The target was an HPt domain-containing protein from Verrucomicrobiales.

Target sequence: MSLLDHAQLDAMAAGQPGLLLPIVHDFASQGRNQLATLEATFADNQIEESRGILHQLKGSAGTMGMAQFADMCRECEEQLAINLHPHRLPELAPLLQESIDHAIAYLEGSE

Starting minibinder: MRRRGRRGRRRRRRRRRRRRRRYQRKKRYYQKQLAPSAKEVKDLKEKLKETEDSENREELEEQKREVVETVYELYYALLEIGQLESDQ

Predicted structure:
Amino acid sequence: MSLLDHAQLDAMAAGQPGLLLPIVHDFASQGRNQLATLEATFADNQIEESRGILHQLKGSAGTMGMAQFADMCRECEEQLAINLHPHRLPELAPLLQESIDHAIAYLEGSE
Amino acid sequence: MRRRGRRGRRRRRRRRRRRRRRYQRKKRYYQKQLAPSAKEVKDLKEKLKETEDSENREELEEQKREVVETVYELYYALLEIGQLESDQ
């Protein structure tokens, strides 16, 4: 699984990557907040709430072309769905940051 | 116990496939709207480069703002569809 789905990012940008950049920054802020909430709900054993957050992150990240991060969210969500411990949960925050940094660089390079 | 697992699984897979196809159609629809809207923003930017009159520039900026709002509405609609589609 590649870090970024460039075809998806190109489709979203539609030839105007500058329009997409603020949306990536909004997603960065909201995604970090969602991961902080996920950490809290998981620590409090709120499994359905944790699954909901992972589901939303998977969808949003997939739409933003952050393919590797979206797939890790999917994996963690599926593990929670069958009462397995999602051991990669702590990897989500650094992977999100890497995905955002590379998506911004890609879009800026396409301007 | 009733042996519904296999038959129930096939019915759930069919419903998931139908739902996924509907979300894919909605996604393609919104994505089709992105290109013309993004092009309109580009065209308005080009007109602004050639426009010096302050009233004409203000009108073009307002038009551009409206089209940019449309693009952002499309982005957020696509984000929402992505969340729904990922329910596989």

All structures, and all judgments of whether binding rose, fell or held steady, were computed rather than measured.

## Step 1: Tyr72, Tyr75 and Ser86

The binder received three swaps together: Tyr72 to Phe, Tyr75 to Arg and Ser86 to Arg. Tyr72 had rested on the target's Ile23. Tyr75 had lain against target Met12, Leu19, Leu20 and Ile23 and hydrogen-bonded to the Met12 backbone, while Ser86 had made a backbone hydrogen bond to target Lys58.

The combination was expected to weaken binding greatly, and the starting design was kept. The variant could not be placed reliably on the target, so its contacts were unknown and no single swap could be blamed.

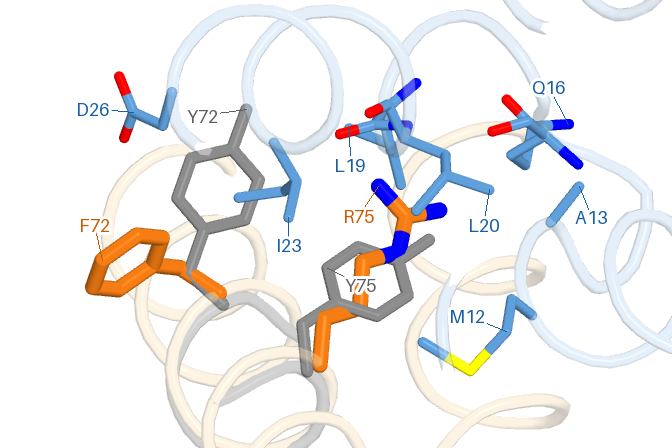
Tyr75 to Arg and Tyr72 to Phe laid onto the earlier pose, with old side chains in gray, new ones in orange and target residues, including Met12, Leu19 and Ile23, in blue. Each close-up shows one of several predicted models, with close polar atoms joined by dashes; a bond that most other predictions lack is treated as absent in the text.

## Step 2: Val71

Val71 to Phe enlarged a residue on the binder's second helix that had touched the target's Leu19. Predicted binding strength was far lower than for the best design so far.

Phe71 still met Leu19, but binder Tyr75 lost both its contact with that residue and its hydrogen bond to target Met12. Tyr75 now reached target Met64, and binder Tyr72 touched Leu19 and bonded to its backbone. The ring probably needed more room than the valine had left, disturbing its neighbors.

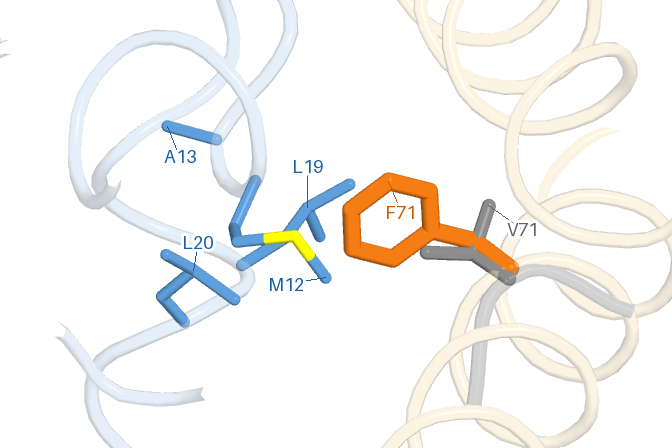
Val71 to Phe beside target Met12, Leu19 and Leu20.

## Step 3: Ser86

Ser86 to Trp changed the residue in the binder's terminal loop whose backbone had bonded to target Lys58. In the prediction, the swap had a roughly neutral influence on binding, and it was not kept.

Trp86 lay against target His55 and made its backbone hydrogen bond there instead, while binder Tyr72 gained contact with target Leu19. The loop seemed to have traded one attachment for another of similar value.

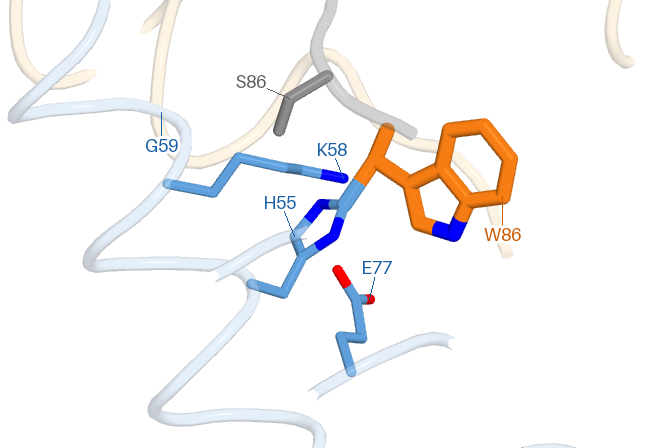
Ser86 to Trp near target His55, Lys58 and Glu77.

## Step 4: Leu34, Leu79 and Asp87

This step combined Leu34 to Ala, Leu79 to Ser and Asp87 to His. On the binder's first helix, Leu34 had touched target Met12. On the second, Leu79 had sat against target Ser60, Thr63 and Met64, and in the loop Asp87 had touched target His55.

Together the swaps were expected to weaken binding severely. No dependable bound arrangement emerged. Shortening both leucines plausibly removed too much nonpolar surface, although the effects of the three swaps could not be separated.

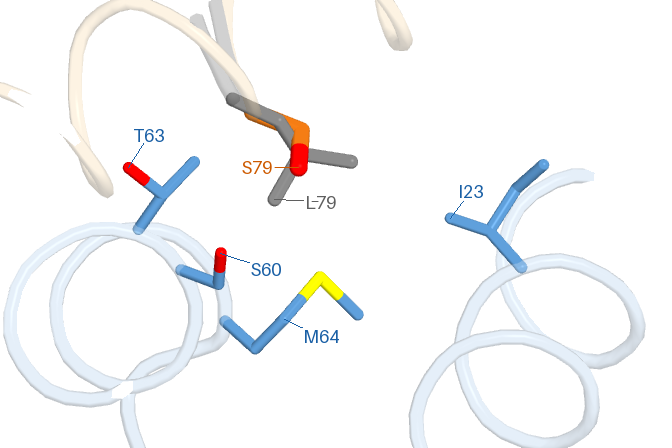
Leu79 to Ser laid onto the earlier pose, with target Ser60, Thr63 and Met64.

## Step 5: Val68

Val68 to Glu put a charge on the binder's second helix, where valine had touched target Leu19. Computed binding strength seemed level with the best design so far, which stayed unchanged.

Glu68 only grazed Leu19, and binder Lys42 gained contact with target Gln16. Position 68 probably lay at the rim of the interface, where a carboxylate could remain in water.

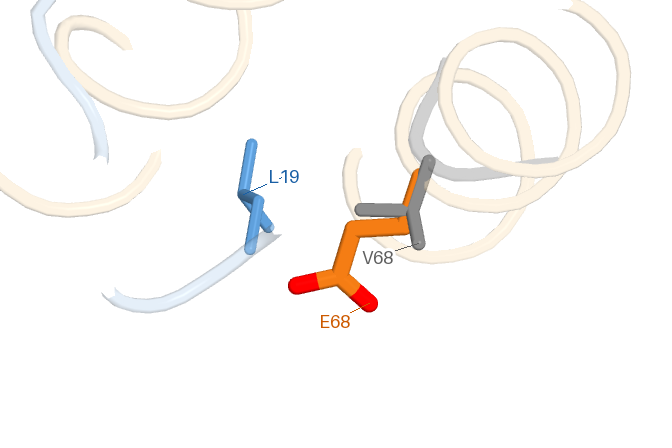
Val68 to Glu beside target Leu19.

## Step 6: Leu34

Leu34 to Arg replaced the first-helix leucine that had leaned on target Met12. As modelled, the swap strongly disfavored binding.

Arg34 still touched Met12 and added a hydrogen bond to the backbone of target Ala11, while binder Lys42 reached target Gln16. These gains apparently did not repay the cost of drawing a charged group out of water beside the nonpolar methionine.

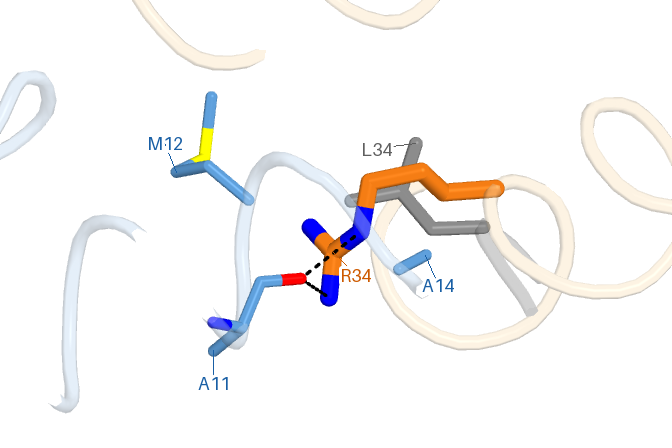
Leu34 to Arg with target Ala11, Met12 and Ala14.

## Step 7: Ala38, Leu78 and Leu79

Ala38 to Arg, Leu78 to Phe and Leu79 to Glu were made together in the binder. Ala38 had touched target Ala14 and Gln16, Leu78 had touched target Met12, and Leu79 had covered target Ser60, Thr63 and Met64.

The set was expected to weaken binding sharply, and the variant's position on the target was too uncertain to read contacts from. Added bulk at 38 or 78, or a buried charge at 79, could each have contributed.

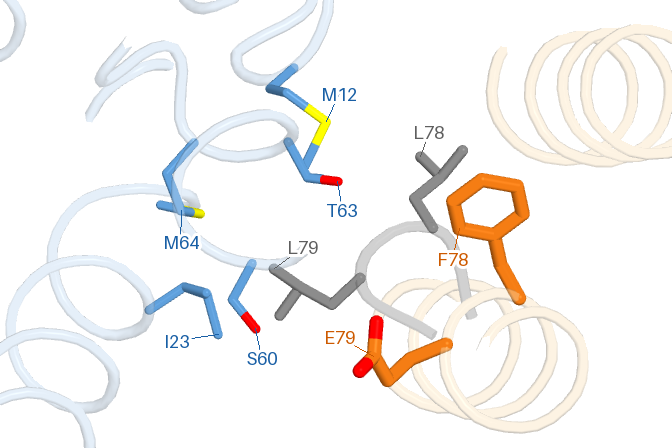
Leu79 to Glu and Leu78 to Phe laid onto the earlier pose, near target Met12, Ser60, Thr63 and Met64.

## Step 8: Leu79

Leu79 to Tyr changed only the binder residue seated against target Ser60, Thr63 and Met64. Predicted binding strength fell far below that of the best design so far.

Again there was no trustworthy placement of the binder. A likely explanation was that a site suited to leucine could not accept a longer, rigid ring.

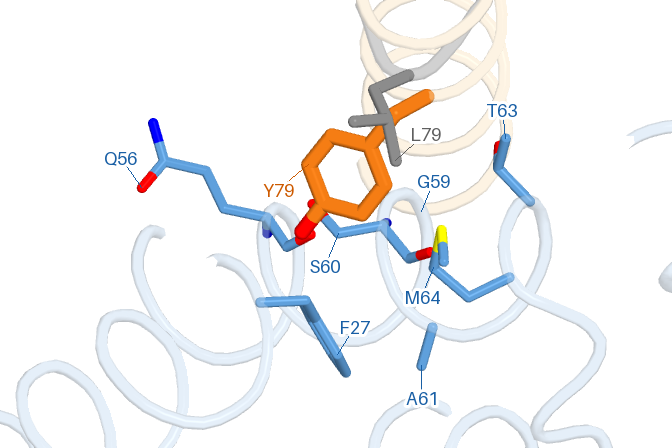
Leu79 to Tyr laid onto the earlier pose, among target Phe27, Ser60, Thr63 and Met64.

## Step 9: Leu78

Leu78 to Met altered a second-helix contact with target Met12. The swap was predicted to disfavor binding.

Met78 also touched Met12, so the contacts did not explain the loss. Methionine's more flexible side chain may have cost more to hold in place.

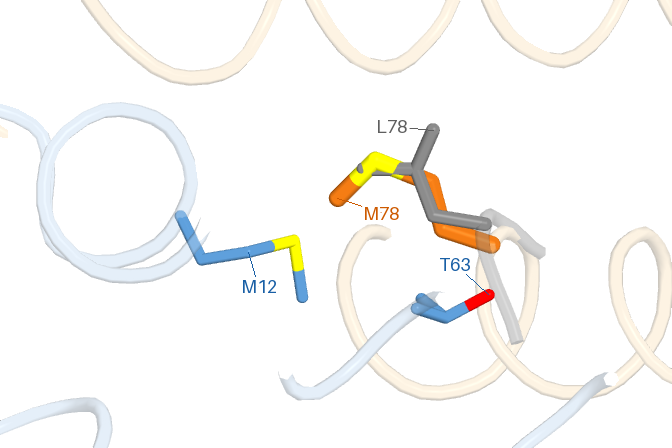
Leu78 to Met beside target Met12 and Thr63.

## Step 10: Leu79

Leu79 to Thr placed a smaller, more polar residue where the binder had met target Ser60, Thr63 and Met64. It was expected to weaken binding greatly.

Thr79 reached only Ser60. Taken with the tyrosine result, this suggested that the site needed a nonpolar side chain close to leucine in size and shape.

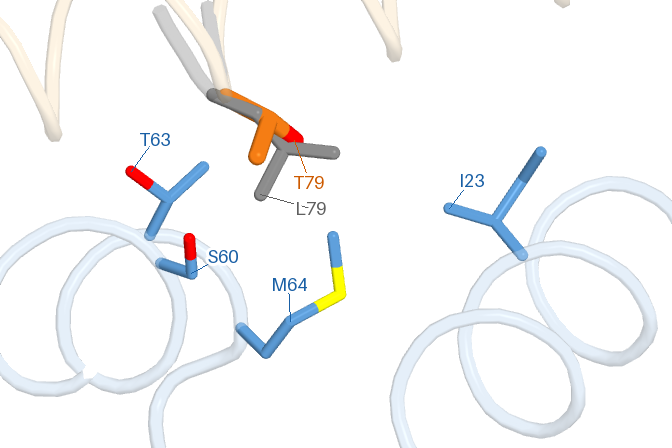
Leu79 to Thr with target Ser60, Thr63 and Met64.

## Step 11: Tyr75

Tyr75 to Arg was now made alone. The binder's tyrosine had bonded to the backbone of target Met12 and nestled among Met12, Leu19, Leu20 and Ile23. Computed binding strength seemed much lower than for the best design so far.

Arg75 kept those contacts and added target Ala13, including a hydrogen bond to its backbone. Elsewhere, binder Tyr72 gained target Leu19, while binder Ala38 and Asp87 lost target Gln16 and His55, respectively. As at position 34, a charge in nonpolar surroundings probably cost more than the extra bonding returned.

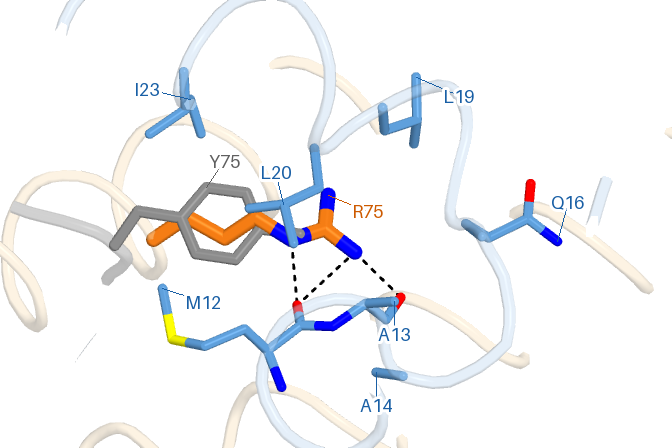
Tyr75 to Arg among target Met12, Ala13, Leu19, Leu20 and Ile23.

## Step 12: Ser86

Ser86 to Pro replaced the loop serine whose backbone had bonded to target Lys58. In the prediction, the swap favored binding, and the variant became the best design so far.

Pro86 had no lasting contact with the target. Binder Glu85, however, gained a backbone hydrogen bond to target His55, and binder Asp87 left His55 to lie near target Glu77. Binder Tyr72 also picked up target Leu19. Proline restricts the backbone, so it may have helped by holding the loop in a useful shape.

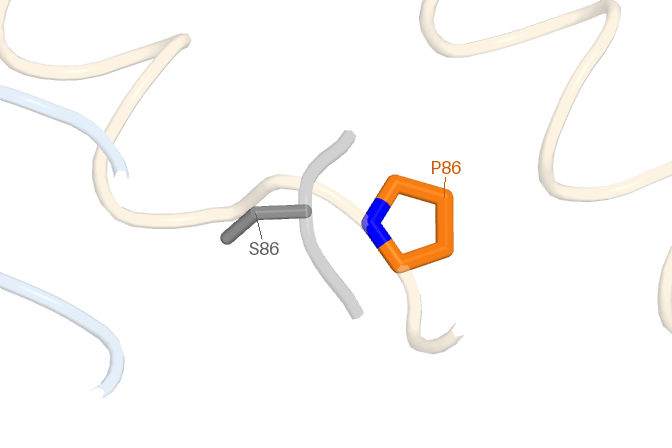
Ser86 to Pro with the old binder laid onto the new pose and no target residue near enough to draw.

## Step 13: Gly82

With Pro86 carried forward, Gly82 to Tyr added a ring where the binder's second helix had just brushed target Gly59, Ser60 and Thr63. The swap was expected to weaken binding by a wide margin.

Tyr82 hydrogen-bonded to target Gln8 and lay on target Gly59, Gly62 and Thr63. Binder Leu79 lost target Met64, and binder Gln83 exchanged its packing against target Ser60 for a hydrogen bond. The ring probably acted as a wedge where glycine had allowed a close approach.

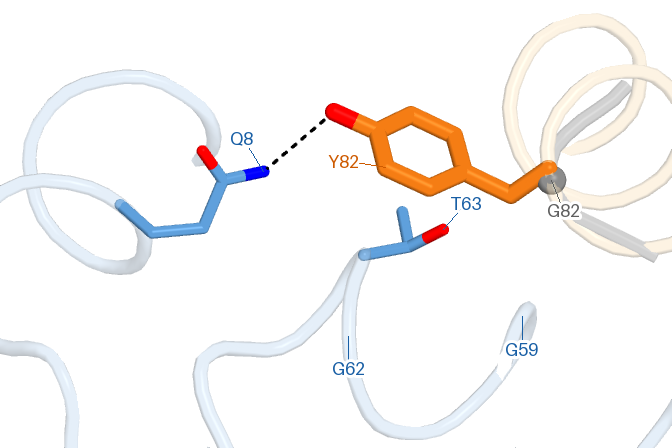
Gly82 to Tyr with target Gln8, Gly59, Gly62 and Thr63.

## Step 14: Leu78

Leu78 to Arg introduced a charge where the binder's leucine had touched target Met12. Modelled binding strength was lower than for the best design so far.

Arg78 touched both Met12 and target Thr63. The hydrogen bond from binder Tyr75 moved from the backbone of target Met12 to that of Ala13, and binder Gln31 bonded to the backbone of target Ala11. Since methionine had also fared worse, leucine's compact nonpolar shape seemed to matter more than reach.

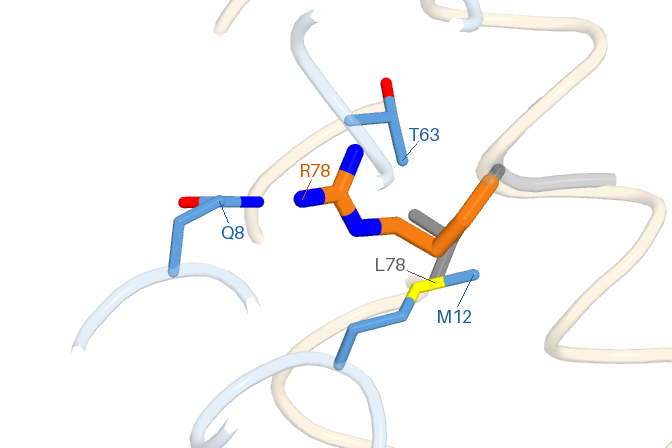
Leu78 to Arg near target Gln8, Met12 and Thr63.

## Step 15: Tyr75

Tyr75 to Ile removed the binder's ring from among target Met12, Leu19, Leu20 and Ile23, along with the hydroxyl suited to bonding the Met12 backbone. Its predicted influence on binding was about neutral, and tyrosine stayed.

Ile75 touched Met12, Leu20 and Ile23 without any hydrogen bond. Set beside the arginine result, this suggested that nonpolar packing was the position's main contribution.

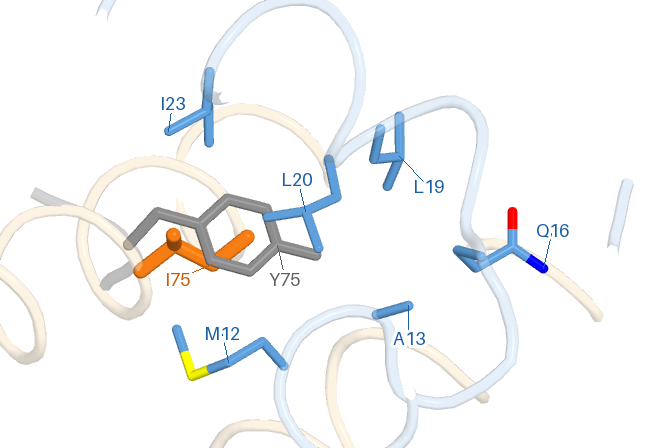
Tyr75 to Ile among target Met12, Leu19, Leu20 and Ile23.

## Step 16: Asp87

Asp87 to Asn neutralized a binder loop residue that had sat near the like charge of target Glu77. The swap was expected to leave binding about as it was, and it was not adopted.

Asn87 escaped that pairing and hydrogen-bonded to target His55. Both changes may have counted for little near the chain's end, where water could screen charges and compete for hydrogen bonds.

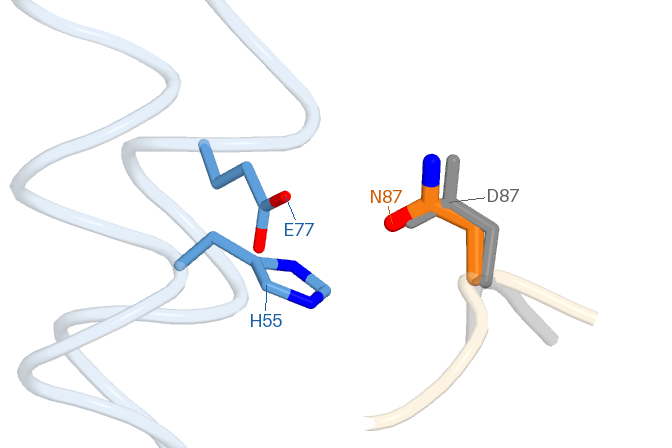
Asp87 to Asn near target His55 and Glu77.

## Step 17: Tyr72, Tyr75 and Glu85

This step joined Tyr72 to Gln, Tyr75 to Ile and Glu85 to Ile in the binder. Tyr72 had touched target Leu19 and Ile23. Tyr75 had contacted target Met12, Leu19, Leu20 and Ile23 and bonded to the Met12 backbone, and the backbone of Glu85 had bonded to target His55. Predicted binding strength was higher than for the best design so far, and all three swaps were carried forward.

Gln72 hydrogen-bonded to the Leu19 backbone while still touching Ile23. Ile75 lay against Met12, Leu20 and Ile23, and Ile85 kept the backbone bond to His55. Binder Asp87 gained a salt bridge with target Lys58, and contact with target Gln16 passed from binder Ala38 to Val41. Because Ile75 alone had been neutral, the gain probably involved Gln72, Ile85 or an interplay among the three.

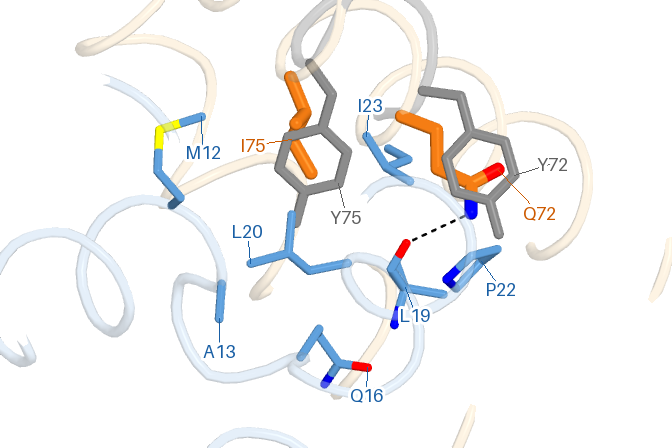
Tyr75 to Ile and Tyr72 to Gln with target Met12, Leu19, Leu20 and Ile23.

## Step 18: Asp87

Asp87 to Lys reversed the charge of the binder residue that had paired with target Lys58 while lying near target Glu77. The swap was computed to disfavor binding, and aspartate stayed.

Lys87 touched target His55, but it lost the salt bridge and approached the positive charge of target Arg51. Asparagine had been tolerated before the bridge formed, so the loss could have reflected the broken bridge, the new repulsion or both.

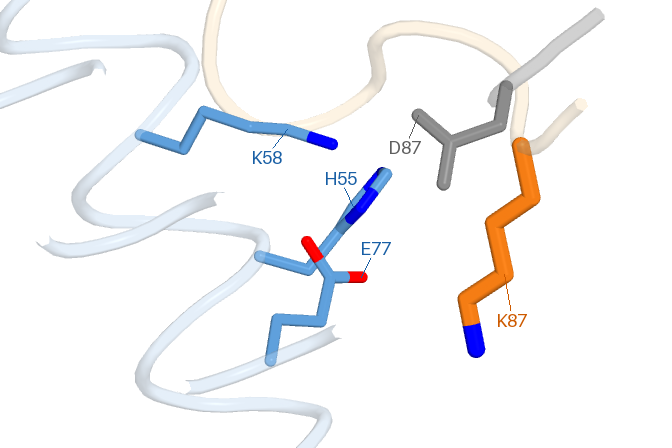
Asp87 to Lys near target His55, Lys58 and Glu77.

## The resulting design

The best design overall carried Ser86 to Pro, Tyr72 to Gln, Tyr75 to Ile and Glu85 to Ile. It was predicted to bind far better than the starting design, and its interface was modelled with confidence.

Final sequence: MRRRGRRGRRRRRRRRRRRRRRYQRKKRYYQKQLAPSAKEVKDLKEKLKETEDSENREELEEQKREVVETVQELIYALLEIGQLIPDQ

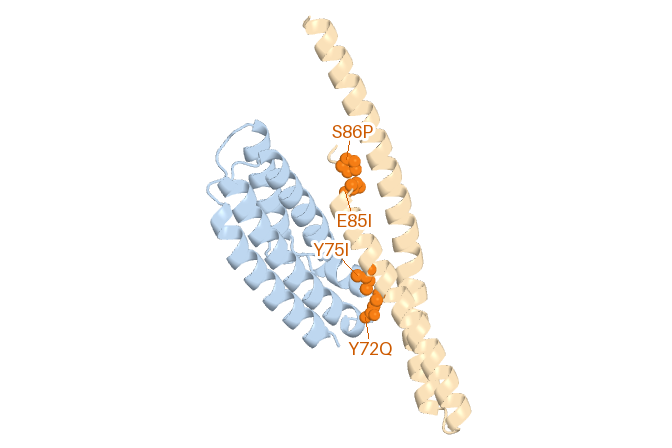
The whole final complex, with the target in pale blue, the binder in pale orange and the side chains that differ from the start as orange spheres.

## What the predictions favored

The predictions favored closely fitted nonpolar side chains over the target's Met12, Leu19, Leu20 and Ile23. In the binder, that meant leucine at 34 and 78, valine at 71, and isoleucine or tyrosine at 75. Against target Ser60, Thr63 and Met64, they strongly preferred leucine at binder position 79, with glycine nearby at 82. Binder position 68 was more permissive and accepted a charge.

Around this core, the favored design had hydrogen bonds from binder Lys45, Gln72 and Tyr76 to target Gln16, the Leu19 backbone and Asp26, respectively. Its loop did best with proline at 86, a backbone bond from Ile85 to target His55, and Asp87 paired with target Lys58.

The predictions argued against arginine at binder positions 34, 75 and 78, aromatic rings at 71, 79 and 82, methionine at 78, threonine at 79 and lysine at 87. Extra hydrogen bonds did not rescue predicted binding when they came with charge or bulk in the core.